Side-chain swaps in a nanobody against an HPt domain protein

The starting design is a 118-residue nanobody, modelled against a mostly helical surface of an HPt domain-containing protein from an Acidobacteriota bacterium. All binding calls here, like the structures behind them, are computed rather than measured.

Target sequence: MRGRKTLDAQALLATVDGDKEFLRRLVDLFFESCPGYLSEMRDSIARGHREGFCKAAHALKGGLGALHADASFDPALQMERIGREGNLAEAGQLQTVLEQELELLRPALTDLAERGAG

Starting nanobody: QVKLEESGGGLVQAGGSLRLSCAASGRTSDIYVMGWFRQTPGKERELVAAIQWIYGLPHYADSVKGRFTISRDNAKSTVYLQMNSLKPEDTAVYYCAALLAERGSTYWGPGTQVTVSS

This is the structural model for those sequences.
């Protein structure tokens, strides 16, 4: 988890074929969805609600993978694994790490969408 | 691999309507977003509409808001674009695209021509 890039900007720009409008719309779509995923995950930890946790973690991980957000993707992947196979009670600290990485991700994505790759 | 096939393009008079369909086949379980782009002669390709696959959250370019509606049928792995109140400026080749969740790969359809006569 430590040492991964907040955002692989070149990979993301390649994914959208350098299209700044498409990039902006993907960023908007992700951050409109993100609070719902995080809320469902926290509620599911509190209730021991494994299926809901897995679905939300999977959706969040999928979006982070599509955006090449490596630093956020890694903890999201671990959350998904905990949902499938692990002890849900142990997920709280990891979700805090994930949320911290997402706070770093937002300005990185916004800056890229506004300036492009160059 | 994901393969995309568009249908529904054609010639229509201004003020008319068309409905585009794009069927995805192959490994469609990894789709994060599907959408439509268009390209007019002499211009860059632009996003028209996109829809988040799991939750169905749509996005639209400002130029088509209120006139176009994107929707999806997850069971058929198909995305639709209902285009109403068509204008000559909507004339373009319309491309379907699918953005995959975990690898950030984008797949494109071959495109379908939409021509709006005045």
């Amino acid at each position: 988890m430590r040492g991964r890039k907040t955002l692989d900007a070149q990979a993301l720009l390649a994914t959208v074929d350098g299209d700044k409008e498409f990039l902006r719309r993907l960023v908007d779509l992700f951050f409109e969805s993100c609070p719902g995923y995080l809320s469902e995950m926290r509620d599911s930890i509190a209730r021991g609600h494994r299926e809901g946790f897995c679905k939300a973690a999977h959706a969040l991980k999928g979006g982070l993978g599509a955006l090449h957000a490596d630093a956020s993707f890694d903890p999201a992947l671990q959350m998904e694994r905990i949902g499938r196979e692990g002890n849900l009670a142990e997920a709280g600290q990891l979700q805090t790490v994930l949320e911290q990485e997402l706070e770093l991700l937002r300005p990185a994505l916004t800056d890229l969408a506004e300036r492009g790759a160059g | 691999q994901v393969k995309l096939e568009e249908s529904g393009g054609g010639l229509v008079q201004a003020g008319g309507s068309l409905r585009l369909s794009c069927a995805a086949s192959g490994r469609t379980s990894d789709i994060y977003v599907m959408g439509w782009f268009r390209q007019t002669p002499g211009k860059e390709r632009e996003l028209v509409a996109a829809i988040q696959w799991i939750y169905g959250l749509p996005h639209y370019a400002d130029s088509v808001k209120g006139r176009f509606t994107i929707s999806r049928d997850n069971a058929k792995s198909t995305v639709y674009l209902q285009m109403n109140s068509l204008k000559p400026e909507d004339t373009a080749v319309y491309y379907c695209a699918a953005l995959l969740a975990e690898r950030g790969s984008t797949y494109w359809g071959p495109g379908t021509q939409v021509t709006v006569s005045s």

Residues are numbered sequentially along each chain, not by an antibody scheme. In the nanobody's CDR1, Y32 rests on target G62, G63 and A66, and V33 on target L29. In CDR2, I54 and Y55 cover target A59, Q52 and Y55 meet target Y37, and H59 reaches target L29 and E32. CDR3 sets L99 against target L26 and A66, while A101 hydrogen-bonds to target A66, and G104 and T106 to target T15. Framework F37 and L47 lie on target F22 and R25, respectively.

Each trial makes one or more swaps in the baseline, the best design so far, and is compared with it. Swapped residues always belong to the nanobody.

Trial 1 is Y32->V, replacing the CDR1 ring that lies over target G62, G63 and A66. The variant is about equal as a predicted binder, and the baseline stays. Valine keeps only the contact with target G62, so the ring's wider coverage appears dispensable.

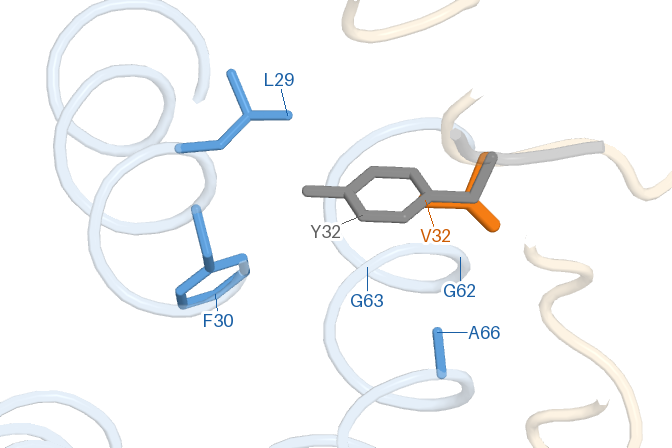
Y32->V beside target G62, G63 and A66, with the old side chain gray, the new one orange and target residues blue, as in all the close-ups. Dashes in these pictures mark polar contacts in a single prediction; the text counts only contacts that most of the models share.

Trial 2 makes G104->N in CDR3, where the glycine backbone hydrogen-bonds to target T15. The result is a far poorer predicted binder and is dropped. It cannot be docked with confidence, so no contacts explain the loss. Glycine allows backbone shapes that other residues find costly, and asparagine may disturb the loop without compensating.

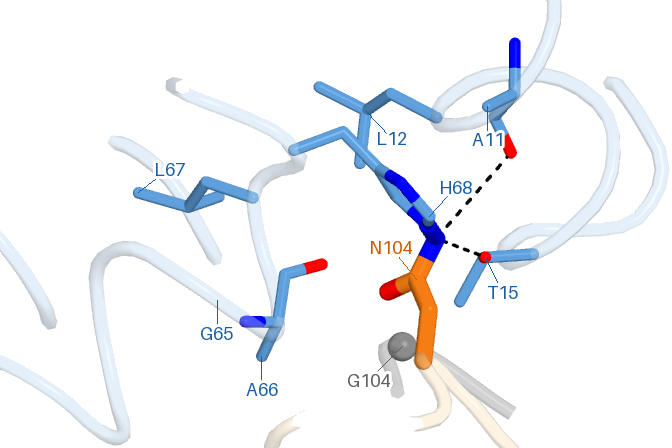
G104->N near target T15, A66 and H68.

Trial 3 combines Q52->L + Y55->P + L99->Y. In the baseline, Q52 hydrogen-bonds to target Y37, Y55 lies against target Y37 and A59, and L99 contacts target L26 and A66. Together the swaps give a poorer predicted binder, and are not kept. Its placement is uncertain, and no single swap can be blamed.

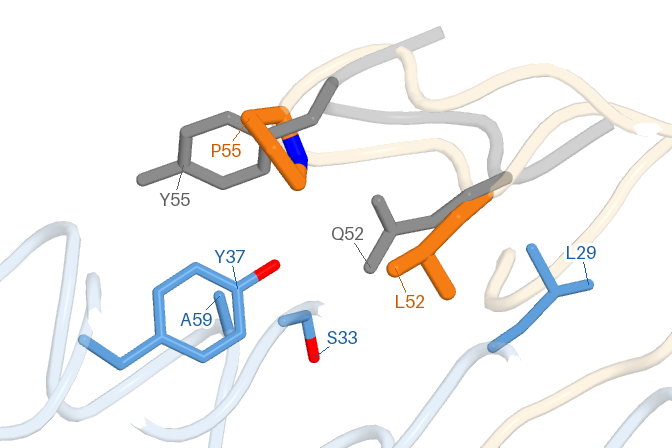
Y55->P and Q52->L with target L29, S33, Y37 and A59.

Trial 4 is H59->W + A101->Y + G104->V. The histidine touches target L29 and hydrogen-bonds to target E32, the alanine meets target G62 and A66, and the glycine bonds to target T15. This is a poorer predicted binder, so the baseline stands. No reliable binding arrangement emerges. Every swap adds bulk, making crowding plausible, though we cannot say where.

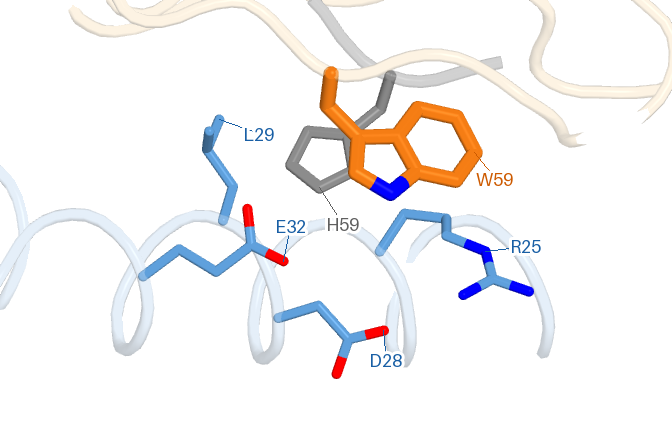
H59->W near target R25, D28, L29 and E32.

Trial 5, V33->P, alters the CDR1 residue that leans on target L29. It yields a much poorer predicted binder, with no trustworthy placement, and is discarded. Proline restricts the backbone and lacks an amide hydrogen, so it may distort the base of the loop.

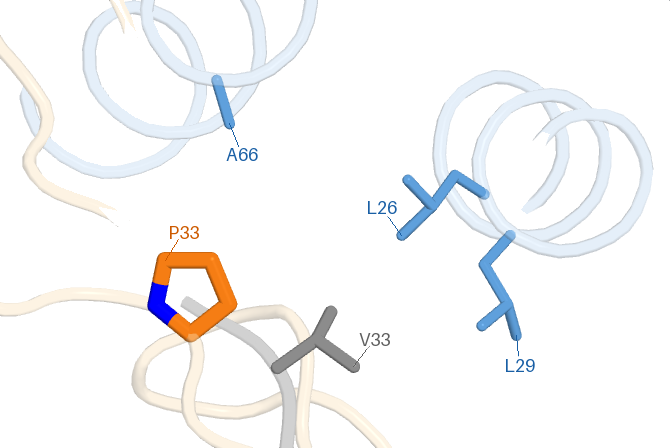
V33->P with target L26, L29 and A66.

In trial 6, Y55->I replaces the CDR2 ring that contacts target Y37 and A59. The variant is a poorer predicted binder, and tyrosine stays. Isoleucine still touches target Y37 but loses A59. A long, flat ring probably spans this patch better than a short, branched side chain.

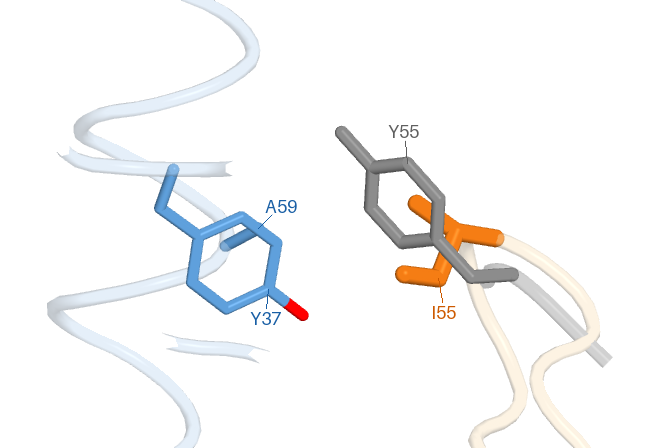
Y55->I beside target Y37 and A59.

Trial 7 makes L99->S, at the CDR3 leucine nestled against target L26 and A66. A far poorer predicted binder results, and the swap is rejected. The model no longer settles on how the proteins meet. Small, polar serine would presumably leave this hydrophobic spot unfilled.

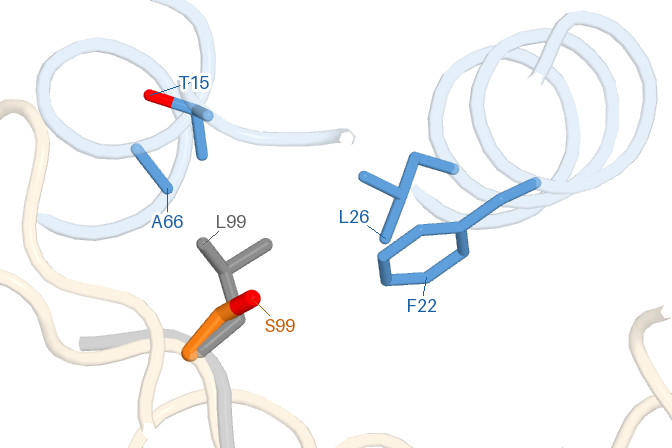
L99->S, with the variant laid onto the earlier design's pose, among target T15, F22, L26 and A66.

Trial 8 is G104->R, again at the glycine whose backbone bonds to target T15. As a predicted binder it is level with the baseline, which stays. Arginine preserves that bond, lies along target G65 and H68, hydrogen-bonds to the backbone of target G65 and forms a salt bridge with target D70. Glycine is therefore not the only workable residue. The new contacts may just repay the cost of fitting a side chain here.

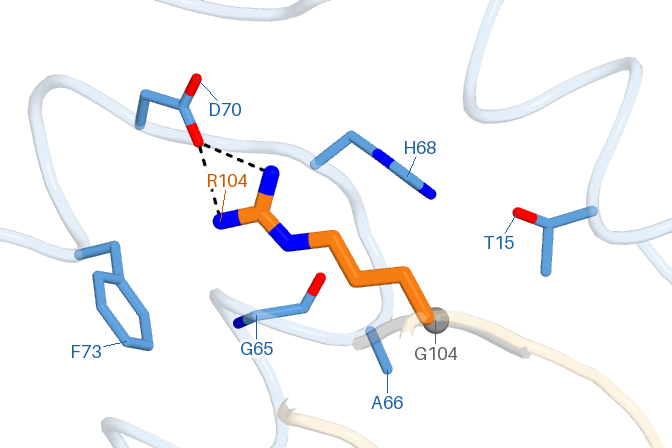
G104->R with target T15, G65, H68 and D70.

Trial 9, A101->G, removes a CDR3 methyl group from a residue that touches target G62 and bonds backbone to backbone with target A66. This design is a better predicted binder and becomes the baseline. The bond to target A66 survives, and nanobody G104 gains a backbone hydrogen bond to target H68, although H59 loses its bond to target E32. Glycine may let the loop settle more comfortably against the helix.

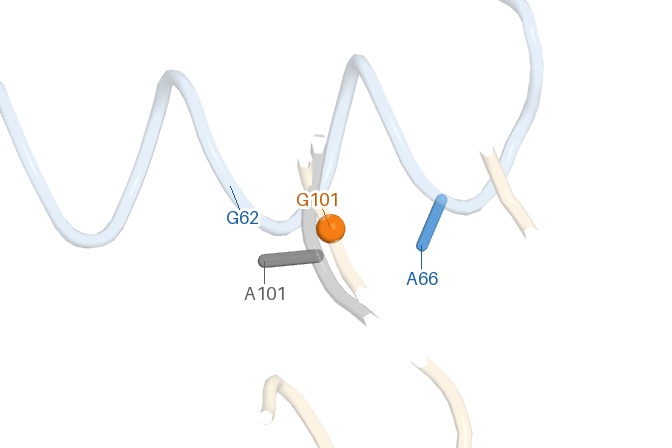
A101->G next to target G62 and A66.

Trial 10 is L100->F, at a CDR3 residue that only grazes target A66. It is neither a better nor a poorer predicted binder to any clear degree, so leucine remains. The ring makes the same marginal contact, while nanobody R103 loses a backbone bond to target H68. Extra hydrophobic surface probably offers little so far from the target.

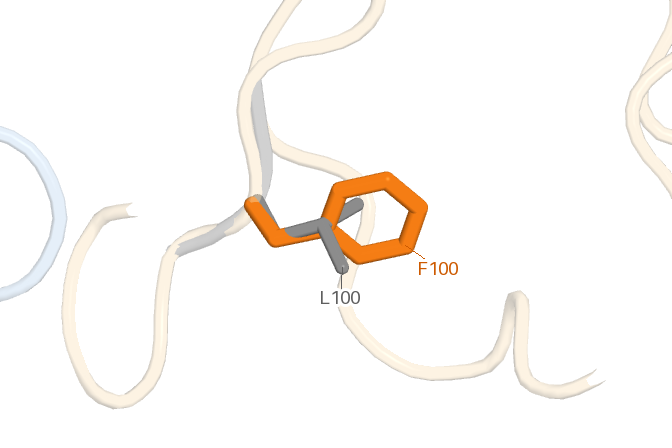
L100->F, with no target residue close enough to be drawn.

Trial 11 makes Q52->R in CDR2, where glutamine sits against target L29 and hydrogen-bonds to target Y37. The outcome is a much poorer predicted binder, which is set aside. Arginine still contacts target L29 but bonds to target S33 instead, and nanobody L57 loses touch with that serine. A long, charged side chain may be hard to accommodate beside the target's leucine without a salt bridge.

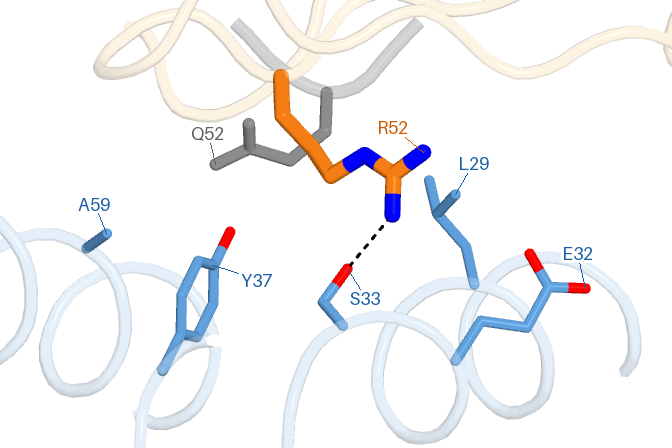
Q52->R among target L29, S33 and Y37.

Trial 12, L57->A, shortens a CDR2 side chain resting on target L29 and S33. The variant is a comparable predicted binder and is not adopted. Alanine has no lasting contact with the target, while nanobody H59 regains its bond to target E32 and stops lying against R25 on that helix. The leucine's packing seems to be optional.

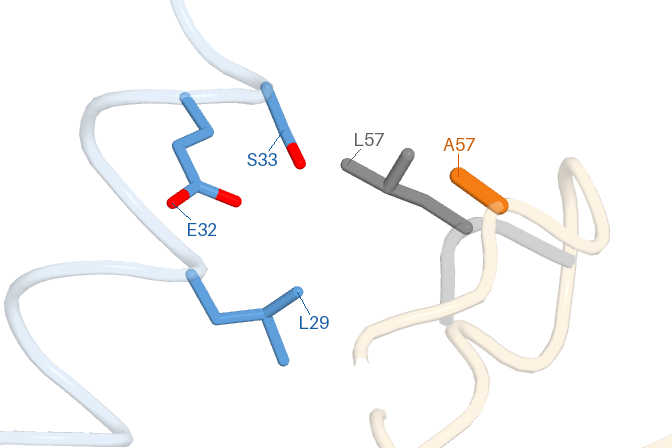
L57->A near target L29, E32 and S33.

Trial 13 is H59->Y, at a CDR2 histidine that now both lies against and hydrogen-bonds to target R25. Tyrosine makes a better predicted binder and is carried forward. It stays against target R25 and hydrogen-bonds to target E21, while nanobody L57 loses contact with target S33. The larger ring may cover the arginine better, and the new bond may help, but the two effects are not separated.

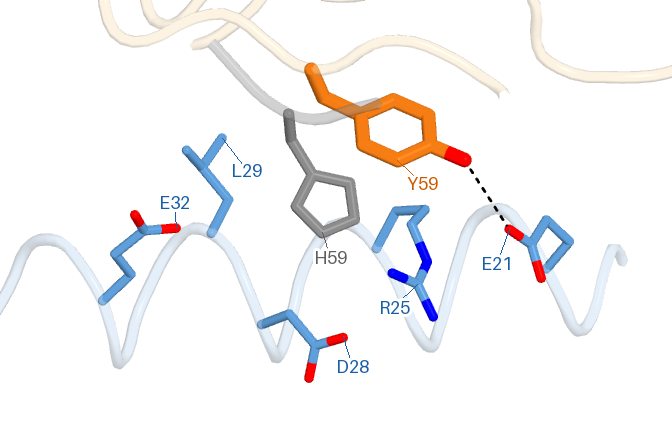
H59->Y with target E21, R25 and L29.

In trial 14, G104->H replaces a glycine whose backbone now bonds to both target T15 and H68. The design is a far poorer predicted binder, so glycine stays. Histidine touches and hydrogen-bonds to target H68, but the bond to target T15 is gone. Nanobody Y59 also switches its bond from target E21 to R25, and L57 regains target S33. Since the tolerated arginine kept the backbone bond to target T15, losing it is a plausible cause.

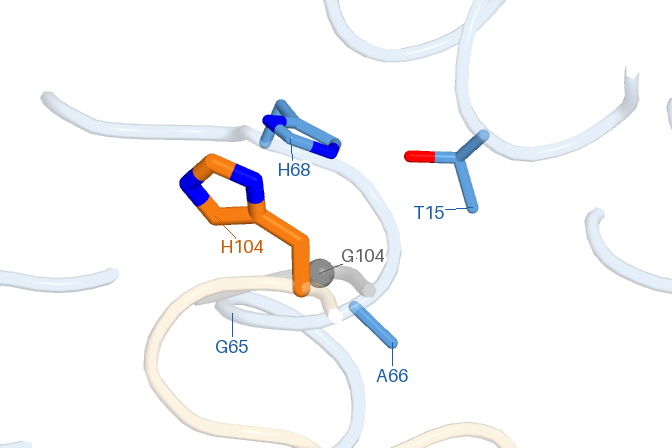
G104->H beside target T15, G65 and H68.

Trial 15 tests Q52->L alone, replacing the glutamine that contacts target L29 and bonds to target Y37. Here we get a better predicted binder and a new baseline. Leucine keeps the contact with target L29 and gives up the hydrogen bond, and nanobody Y59 loses its bond to target E21. Neither bond seems essential. Leucine's gain and arginine's loss together suggest that this site prefers a nonpolar side chain. Notice that the same swap was part of the poorer combination in trial 3, so a group's result says little about each member.

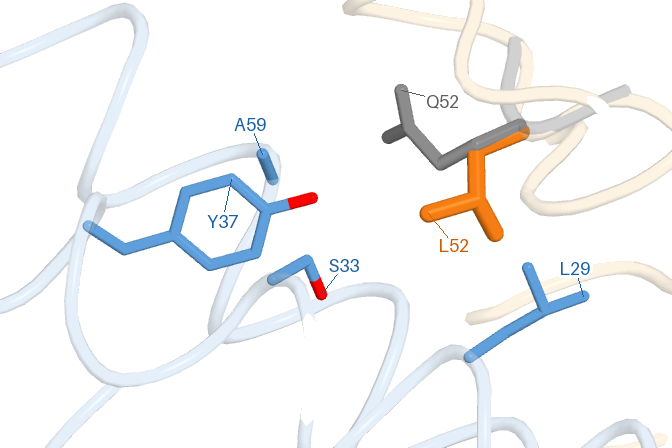
Q52->L with target L29, S33 and Y37.

Trial 16 is S105->K, at a CDR3 serine that just brushes target T15. The variant is much the same as a predicted binder, and the baseline holds. Lysine is equally peripheral, which may explain the indifference. Elsewhere, nanobody Y55 shifts from target K55 and A59 toward S33 and a backbone bond with Y37, and nanobody I54 leaves target H58.

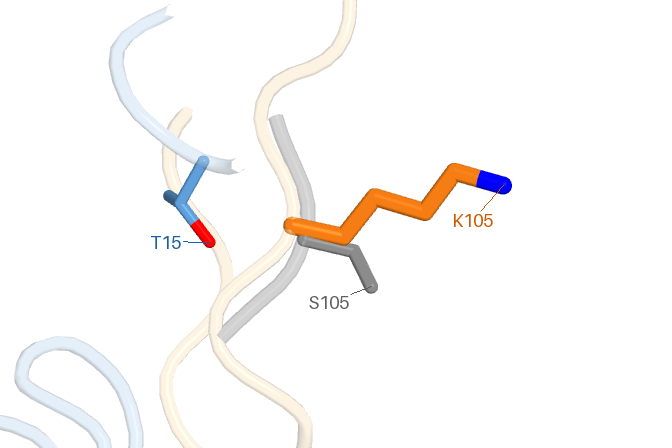
S105->K near target T15.

Trial 17, V33->I, enlarges a CDR1 residue that at this stage has only a glancing contact with target L26. This gives an equivalent predicted binder, and valine is retained. Isoleucine skims target L26 and L29, apparently too lightly to matter.

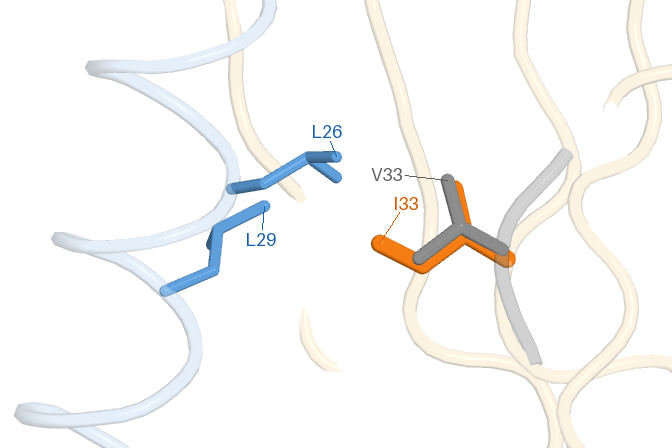
V33->I beside target L26 and L29.

Trial 18 joins E102->D + R103->A + S105->K in CDR3. The old residues all make faint contacts: E102 with target G65 and F73, R103 with target G65 and H68, and S105 with target T15. The combination is a better predicted binder, and all three swaps enter the baseline. D102 lies against target K61 and forms a salt bridge with it, A103 has no steady partner, and K105 stays marginal. Framework R45 also gains a salt bridge with target D17. The charge pairing is an attractive explanation, but although S105->K alone changed little, we cannot assign the gain to any one swap.

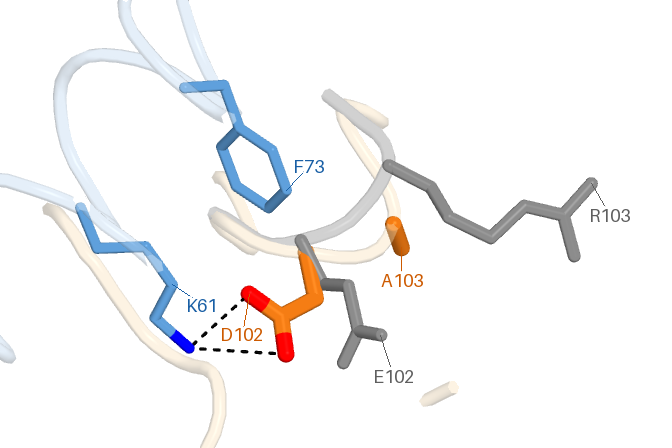
E102->D and R103->A with target K61 and F73.

Trial 19 makes L57->K, where the CDR2 leucine now rests on target L29 and E32. The result is a similar predicted binder, so leucine stays. Lysine keeps both contacts and adds a salt bridge with target E32. Water may compete for this pairing, and the equally neutral alanine swap suggests that little depends on the position.

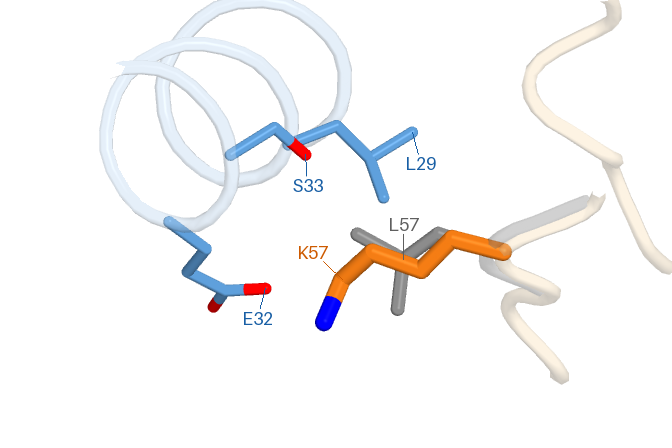
L57->K with target L29, E32 and S33.

The best design overall is the one from trial 18, carrying Q52->L + H59->Y + A101->G + E102->D + R103->A + S105->K. It is a far better predicted binder than the start, and its interface is modelled with confidence.

Final nanobody: QVKLEESGGGLVQAGGSLRLSCAASGRTSDIYVMGWFRQTPGKERELVAAILWIYGLPYYADSVKGRFTISRDNAKSTVYLQMNSLKPEDTAVYYCAALLGDAGKTYWGPGTQVTVSS

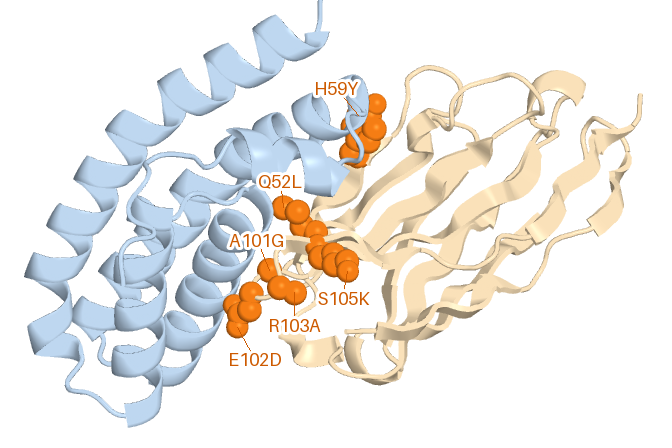
The whole final complex, with the target pale blue, the nanobody pale orange and the side chains that differ from the start as orange spheres.

For this target, the predictions favor hydrophobic and aromatic side chains against its helices. In the nanobody, that means leucine at 99 against target L26 and A66, leucine at 52 against target L29, tyrosine at 55 across target Y37 and A59, and tyrosine at 59 over target R25 and L29. Nanobody F37, L47 and I54 add packing, but their importance is untested.

In CDR3, the predictions favor glycine at 101 and preserved hydrogen bonds from G101 to target A66, G104 to target T15 and H68, and T106 to target T15. Aspartate at 102, facing target K61, belongs to a favored combination, though added salt bridges at nanobody positions 57 and 104 bring no clear gain. Nanobody positions 32, 57, 100 and 105 tolerate the single swaps tried. The predictions argue against proline at 33, arginine at 52, isoleucine at 55, serine at 99, and asparagine or histidine at 104.